# Shaping a nanobody against a cyanovirin-N homolog

Our starting design was a nanobody that sat with all three CDR loops against a fungal cyanovirin-N homolog. Every structure and binding verdict here came from computation, with nothing measured.

Target: MSFHVTAEDARIEVRDNRTILFARLRREDGEWNDASYELDQIIGNNDGHFQWGGQNFTETAEDIRFHPKEGAAEQPILRARLRDCNGEFHDRDVNLTEIVENVNGEFQAKF

Starting nanobody: QVQLVESGGGLVQAEGSLRLSCLVSGDSFRLGVLGWYRQAPGKQREFVARILGGGSTTYADSVRGRFTISKDNSKKTLYLQMGSLQPEDTAVYYCRLFHGGNYWGQGTQVTVSS

Backbone model:
């Protein structure tokens, strides 16, 4: 189940070099669950690009921010400046619907 | 546009070995999640093995210990080393790249004779 259409109050918190996604996720029974997911367990930074199934992107990122309903399609976009192998930062984004999904009120990696 | 080309399939005797390759065009190879899936006649496509962007691997229970997934970033090539092959492993094998979408190869036939 795509999380962005079954979630409320989606937001991130950045602490201790970790970026944590929070939301109220709708369960299959129609009730809501407070859920969270540490994105650094499944997102990395490879030479200034988000890496799917990598780790610890927050350690080499600046200006991490989240837009739960970006654009006309209202997509949950994570944005950050990612450091490359030369030490230079680049503006990058990733659509979190491609990273996590809602399984009965809990976040799970889509891969 | 990303393209994936599998090779290395063929006919092999039971208990034999085979190595599949998947050449991937484009820069998403090092950033995405790569995997092998298979489809036997009359069955749904099923997961075989996956390797994450960071290198972590996962296997279906039916192939764990017999198959090894690996990749070579410099050659943009994904591999599946298959050992101790059984007739039940007969299928068309597909490689998959997941990065901003799903990309699939055309498949390569593996036939294991008894």
């Amino acid at each position: 189940m795509s999380f962005h259409v079954t979630a409320e109050d989606a937001r991130i918190e950045v602490r201790d070099n970790r970026t944590i996604l929070f939301a109220r996720l709708r369960r299959e029974d129609g009730e809501w669950n407070d859920a969270s997911y540490e994105l650094d367990q499944i997102i990395g930074n490879n030479d200034g690009h988000f890496q799917w199934g990598g780790q610890n992107f927050t350690e080499t990122a600046e200006d991490i921010r989240f837009h739960p309903k970006e654009g006309a399609a209202e997509q949950p976009i994570l944005r950050a400046r990612l450091r490359d192998c030369n030490g230079e930062f680049h503006d990058r984004d990733v659509n979190l619907t491609e990273i996590v999904e809602n399984v009965n009120g809990e976040f799970q990696a889509k891969f | 546009q990303v393209q994936l080309v599998e090779s290395g399939g063929g006919l092999v005797q039971a208990e034999g070995s085979l190595r599949l390759s998947c050449l991937v065009s484009g820069d998403s190879f090092r950033l995405g999640v790569l995997g092998w899936y298979r489809q036997a006649p009359g069955k749904q496509r099923e997961f075989v093995a996956r390797i994450l962007g960071g290198g972590s691997t996962t296997y279906a229970d039916s192939v764990r210990g017999r198959f090894t997934i690996s990749k070579d970033n410099s050659k943009k090539t994904l591999y599946l080393q298959m050992g101790s092959l059984q007739p039940e492993d007969t299928a068309v094998y597909y490689c998959r790249l997941f990065h901003g979408g799903n990309y699939w190869g055309q498949g390569t036939q593996v036939t294991v004779s008894s």

Numbering runs sequentially along each chain, not by an antibody scheme.

The site centered on the target's Trp52, a strand residue. The binder's Val33, Phe98 and His99 rested against it, while Leu31 and Gly53 made backbone hydrogen bonds to it. The binder's Val33, Arg50 and Phe98 also met the target's last residue, Phe111, and binder Arg30 hydrogen-bonded to target Asn46 and Gln51. This design was our first lead.

## 1. G53L

The G53L variant seemed, in prediction, to bind far less strongly than the starting design. In CDR2, the binder's Gly53 had hydrogen-bonded through its backbone to target Gln51 and Trp52. With leucine, no reliable pose emerged, perhaps because so close an approach left no room for a side chain.

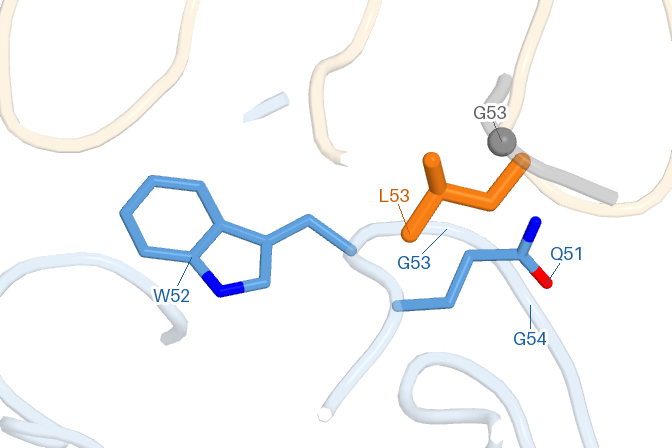
G53L overlaid on the earlier pose, with the old residue gray, the new one orange, and target residues Gln51 to Gly54 blue. In every panel, a dashed line is a polar contact in that particular model; the text follows the consensus of the predictions, so the two can differ.

## 2. V33L and G100E

Applied to the current lead, V33L and G100E strongly disfavored predicted binding. Val33 in CDR1 had nestled against target Trp52 and Phe111, while Gly100 in CDR3 grazed Trp52 and Glu98. The variant could not be placed confidently. Leucine may have crowded the rings, or glutamate repelled Glu98.

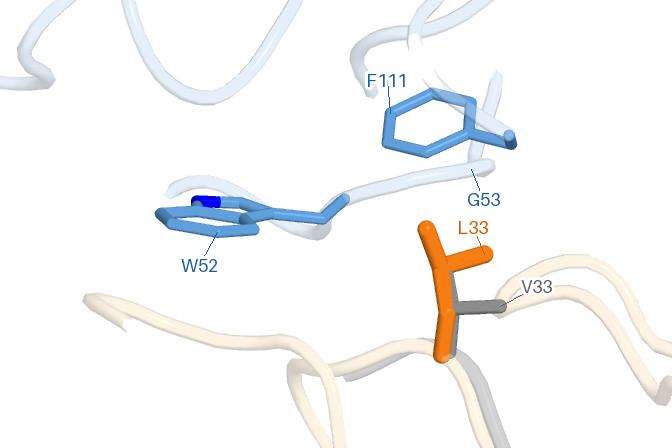
V33L beside target Trp52, Gly53 and Phe111.

## 3. G53Y and G54T

With G53Y and G54T, the nanobody was expected to bind much more weakly than the current lead. These CDR2 glycines had made backbone hydrogen bonds along target Gln51, Trp52 and Gly53. No convincing complex formed without them, again suggesting a turn with little room, though neither swap was tested alone.

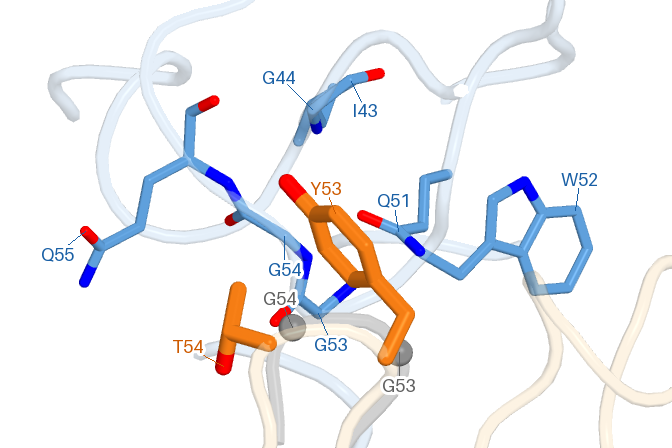
G53Y and G54T laid onto the earlier pose, near target residues Gln51 to Gln55.

## 4. L31G and L52M

The pair L31G and L52M was classed as sharply reducing predicted affinity. Leu31 in CDR1 had lain against target Asn46 and His49, and Leu52 in CDR2 against target Gly53. The new pose was uncertain. Glycine removes packing surface and methionine adds flexibility, so either could have contributed.

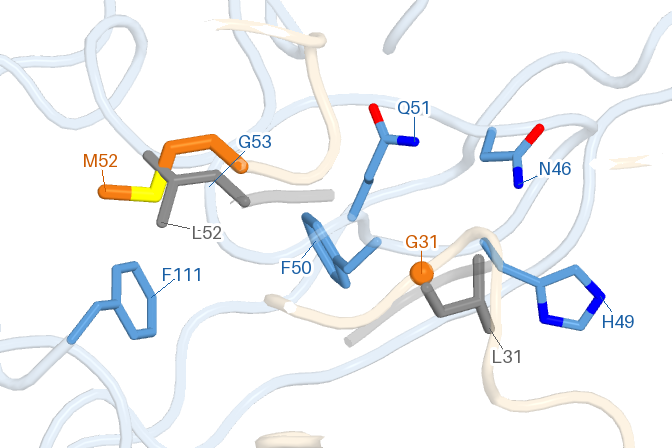
L31G and L52M with target Asn46, His49, Gly53 and Phe111.

## 5. L52Y

Owing to L52Y, the modelled complex weakened. Tyrosine kept leucine's contact with target Gly53, reached target Phe111 and hydrogen-bonded to its backbone. These contacts did not explain the loss: touching more of the target was no guarantee of a better design.

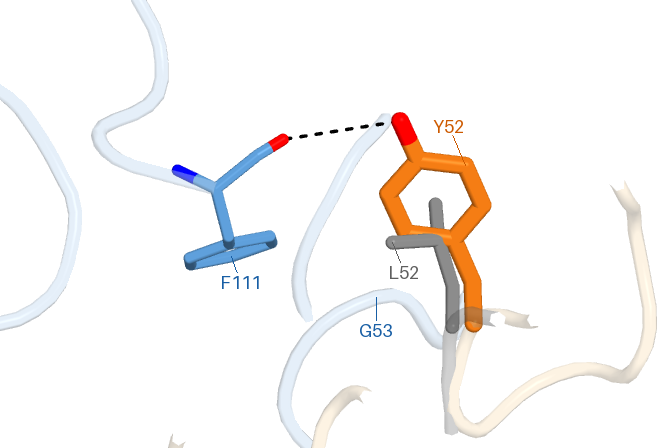
L52Y beside target Gly53 and Phe111.

## 6. R50F

The R50F variant appeared to bind far less strongly than the current lead in the prediction. Arg50 in CDR2 had leaned on target Phe111, and phenylalanine left no trustworthy pose. Arginine can lay a positive charge against an aromatic ring, which a second ring may have been unable to replace.

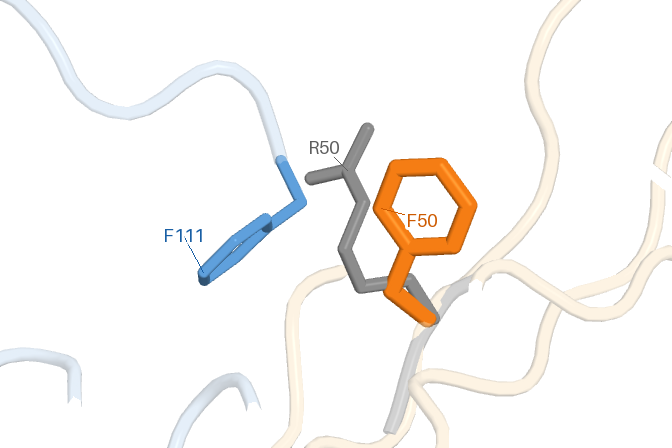
R50F overlaid on the earlier pose beside target Phe111.

## 7. H99Y

Made on the current lead, H99Y favored predicted binding. Like histidine, this CDR3 tyrosine lay against target Trp52, but it also hydrogen-bonded to the backbone of target Phe50, plausibly thanks to its longer reach. Binder Leu52 gained contact with target Phe111 too. We carried this variant forward as the lead.

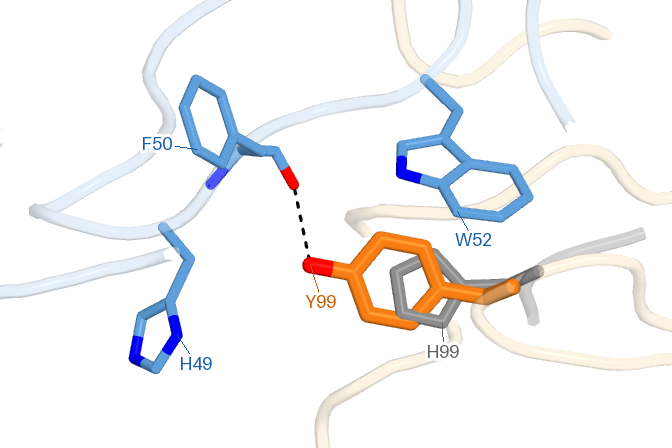
H99Y with target His49, Phe50 and Trp52.

## 8. V33M and F98Y

With V33M and F98Y, we would have expected weaker binding than for the current lead. Methionine lost valine's steady contact with target Trp52 and Phe111. In CDR3, Tyr98 kept both rings as partners and added a hydrogen bond to the backbone of target Glu98. The lost packing was a plausible cause, but the swaps were not separated.

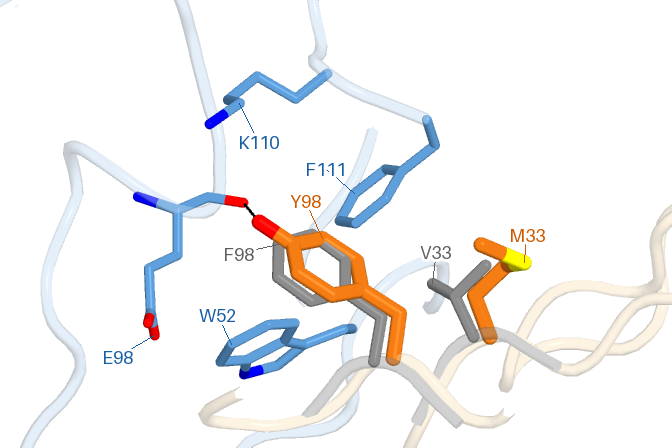
V33M and F98Y near target Trp52, Glu98 and Phe111.

## 9. R50I

For R50I, the computed verdict was a large loss of affinity. Where arginine had met target Phe111, the shorter, branched isoleucine gave no dependable pose. As with phenylalanine, hydrophobicity alone seemed insufficient here.

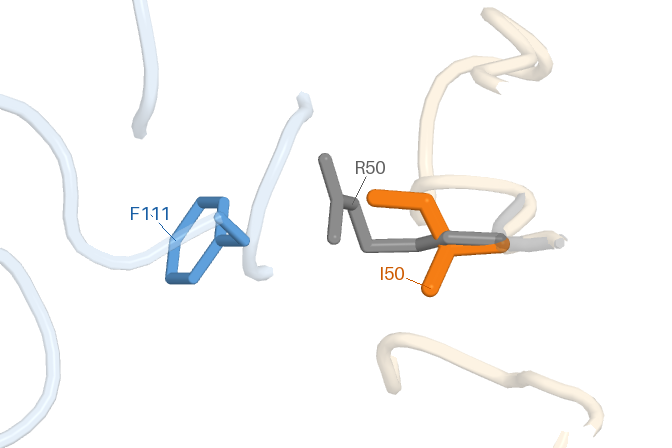
R50I placed on the earlier pose next to target Phe111.

## 10. G100R

Through G100R, the predicted complex strengthened. Glycine had only brushed the target, whereas arginine lay along target Trp52, formed a salt bridge with Asp93 and hydrogen-bonded to that residue's backbone. A long chain with a positive tip apparently suited this aromatic and acidic patch. Binder Tyr99 lost its bond to target Phe50, yet this became the current lead.

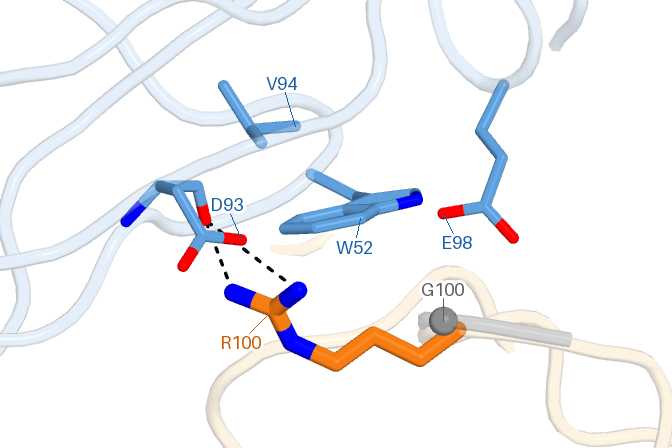
G100R with target Trp52, Asp93, Val94 and Glu98.

## 11. F98P

As modelled, the F98P variant seemed to bind less strongly than the current lead. Phenylalanine had pressed against target Trp52, Glu98 and Phe111, while proline scarcely reached the two rings, which probably explained the loss. Elsewhere, binder Gly53 shifted a backbone bond from target Trp52 to target Gly53, and binder Arg30 gained a bond to the backbone of target Asn46.

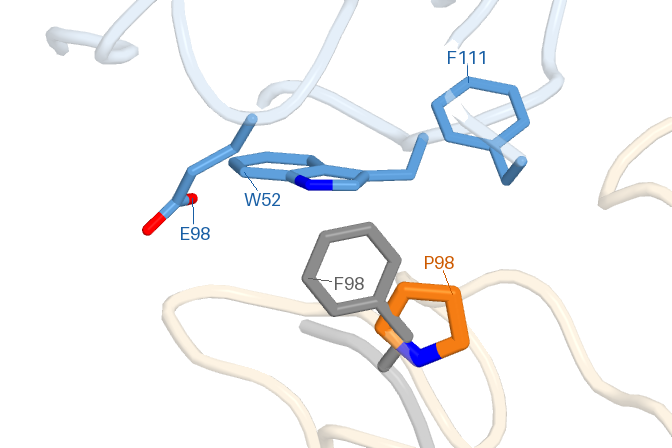
F98P among target Trp52, Glu98 and Phe111.

## 12. T58S

Applied to the current lead, T58S was about neutral for predicted binding. Neither threonine nor serine at this CDR2 position made lasting contact with the target, so the missing methyl group presumably mattered little. The lead kept threonine.

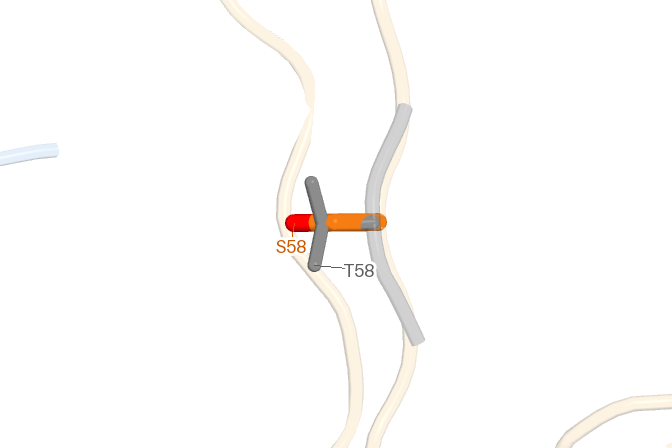
T58S, with no target residue close enough to draw.

## 13. R100P

The R100P variant was expected to bind far more weakly than the current lead. Arginine had engaged target Trp52 and Asp93, and proline yielded no credible pose. Since glycine had supported a pose here without a salt bridge, proline's rigid backbone may also have distorted CDR3.

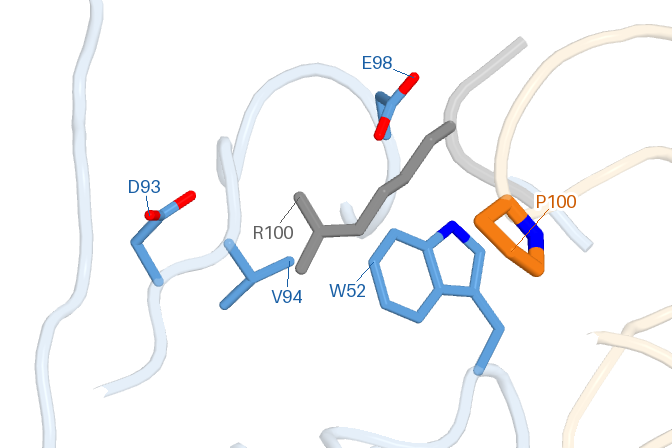
R100P overlaid on the earlier pose near target Trp52, Asp93 and Glu98.

## 14. G32I and F98V

Prediction classed G32I with F98V as strongly affinity-reducing. Gly32 in CDR1 had skimmed target Trp52, and Phe98 had fitted against target Trp52, Glu98 and Phe111. The variant found no clear placement. Added bulk at 32, lost aromatic surface at 98, or both could have been responsible.

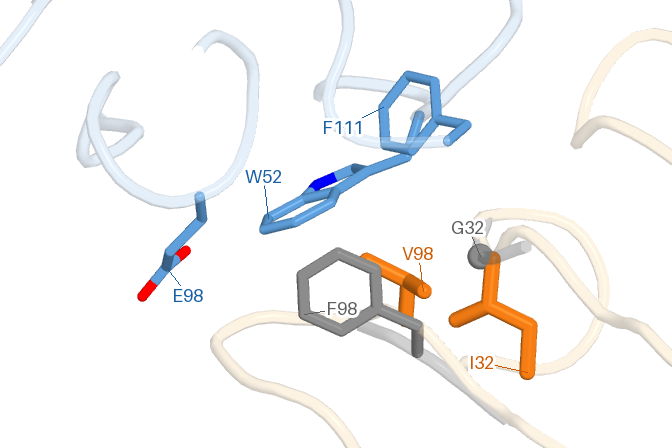
G32I and F98V with target Trp52, Glu98 and Phe111.

## 15. R50N

With R50N, the computed complex weakened. Asparagine did not maintain arginine's contact with target Phe111. This small polar residue cost less than the hydrophobic ones had in earlier leads, hinting that the position needed both reach and polarity.

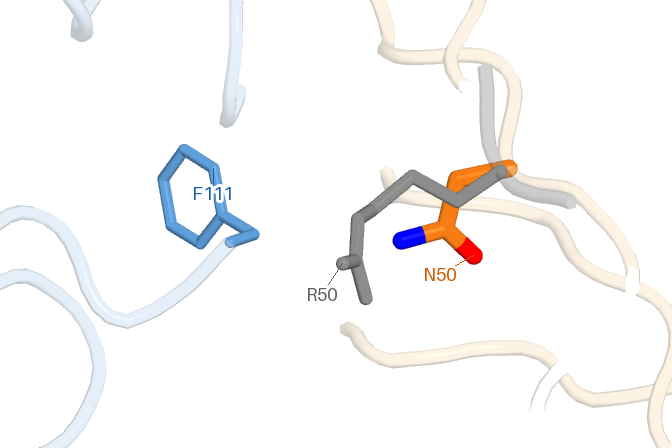
R50N beside target Phe111.

## 16. F98Y and R100H

The variant with F98Y and R100H seemed, by prediction, to bind about as strongly as the current lead. Histidine stayed against target Trp52 but lost arginine's bonds to Asp93. Binder Tyr98 kept its packing and hydrogen-bonded to the backbone of target Glu98, while binder Tyr99 regained its bond to target Phe50. Gains may have balanced losses, and the lead stayed unchanged.

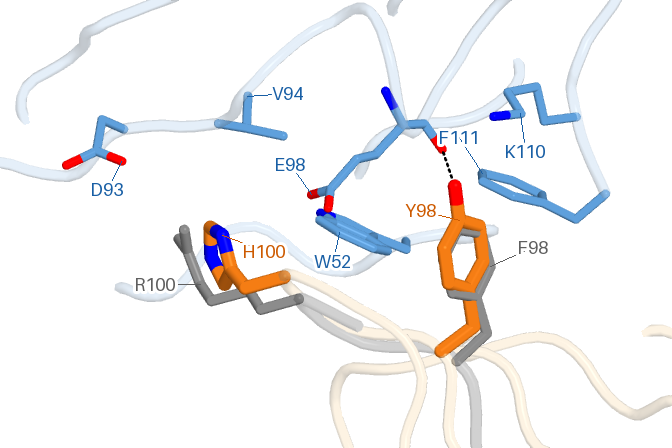
F98Y and R100H near target Trp52, Asp93, Glu98 and Phe111.

## 17. S56G

Introduced into the current lead, S56G left predicted binding roughly unchanged. This CDR2 position had no consistent target partner as either serine or glycine, which probably explained its tolerance. The swap was not kept.

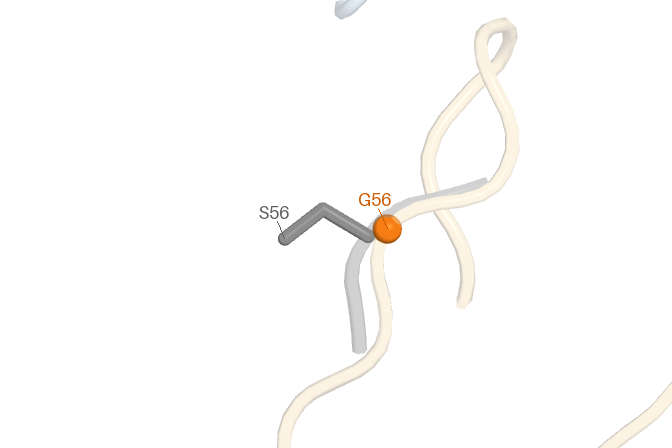
S56G, with no target residue near enough to show.

## 18. G32A

The G32A variant was expected to bind about as tightly as the current lead. Alanine, like glycine, only grazed target Trp52. Binder Leu31 gained contact with target Gln51, and binder Tyr99 recovered its bond to target Phe50, without clear benefit. A methyl group apparently fitted, but the lead kept glycine.

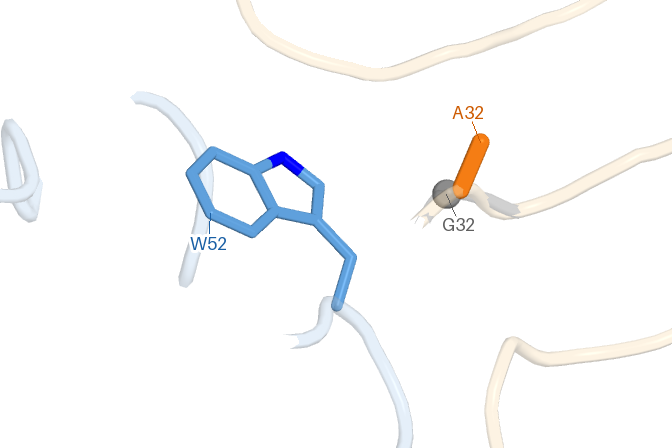
G32A beside target Trp52.

## 19. T58S and Y99H

Together, T58S and Y99H were classed as enhancing predicted affinity, and both were kept. Ser58 made no steady target contact, and histidine, like tyrosine, rested on target Trp52. Binder Arg100 gained a backbone hydrogen bond to target Glu98, while binder Arg30 lost its packing against target Asn46.

Because T58S alone had been neutral, the comparison pointed to histidine, at least alongside Ser58. Recall that tyrosine had helped next to Gly100. Once Arg100 arrived and tyrosine's bond to Phe50 lapsed, the smaller ring may have let the loop settle better.

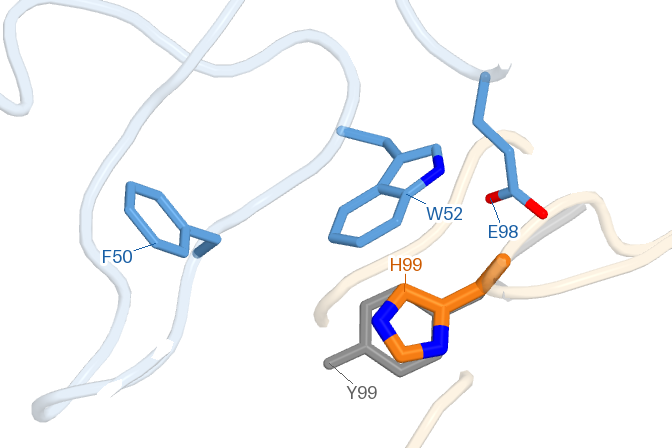
Y99H with target Phe50, Trp52 and Glu98.

## The resulting design and what the target wants

Step 19 gave the best design, predicted to bind far better than the start. With position 99 back to histidine, it differed only by T58S and G100R.

Final nanobody: QVQLVESGGGLVQAEGSLRLSCLVSGDSFRLGVLGWYRQAPGKQREFVARILGGGSTSYADSVRGRFTISKDNSKKTLYLQMGSLQPEDTAVYYCRLFHRGNYWGQGTQVTVSS

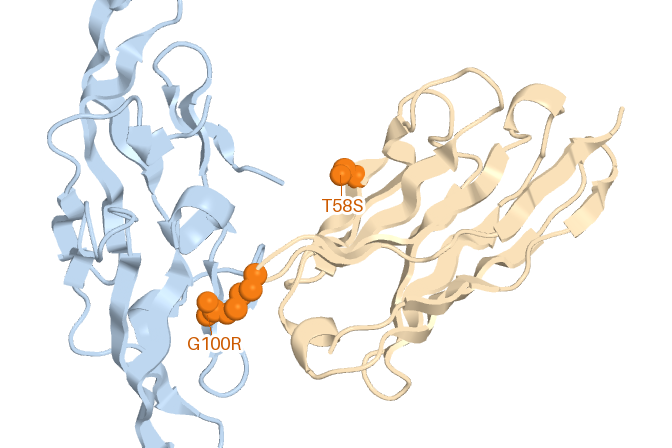
The whole final complex, with the target pale blue, the binder pale orange, and the side chains changed by T58S and G100R as orange spheres.

The predictions favored a binder that enclosed the target's Trp52 and Phe111, using a compact valine at 33, an aromatic ring at 98 and leucine at 52. They favored arginine at 50, against target Phe111, and at 100, spanning target Trp52 and Asp93. Beside Arg100 and with Ser58, histidine was preferred at 99. The binder's Arg30, Leu31, Gly53 and Gly54 held the target around Asn46 and Gln51 to Gly53, largely through hydrogen bonds.

The predictions disfavored bulk at binder position 53, tyrosine at 52, hydrophobic or short replacements at 50, and proline at 98 or 100. Larger residues at 33, isoleucine at 32, glycine at 31 and glutamate at 100 were suspect, though tried only in pairs. Small changes at 32, 56 and 58 were tolerated.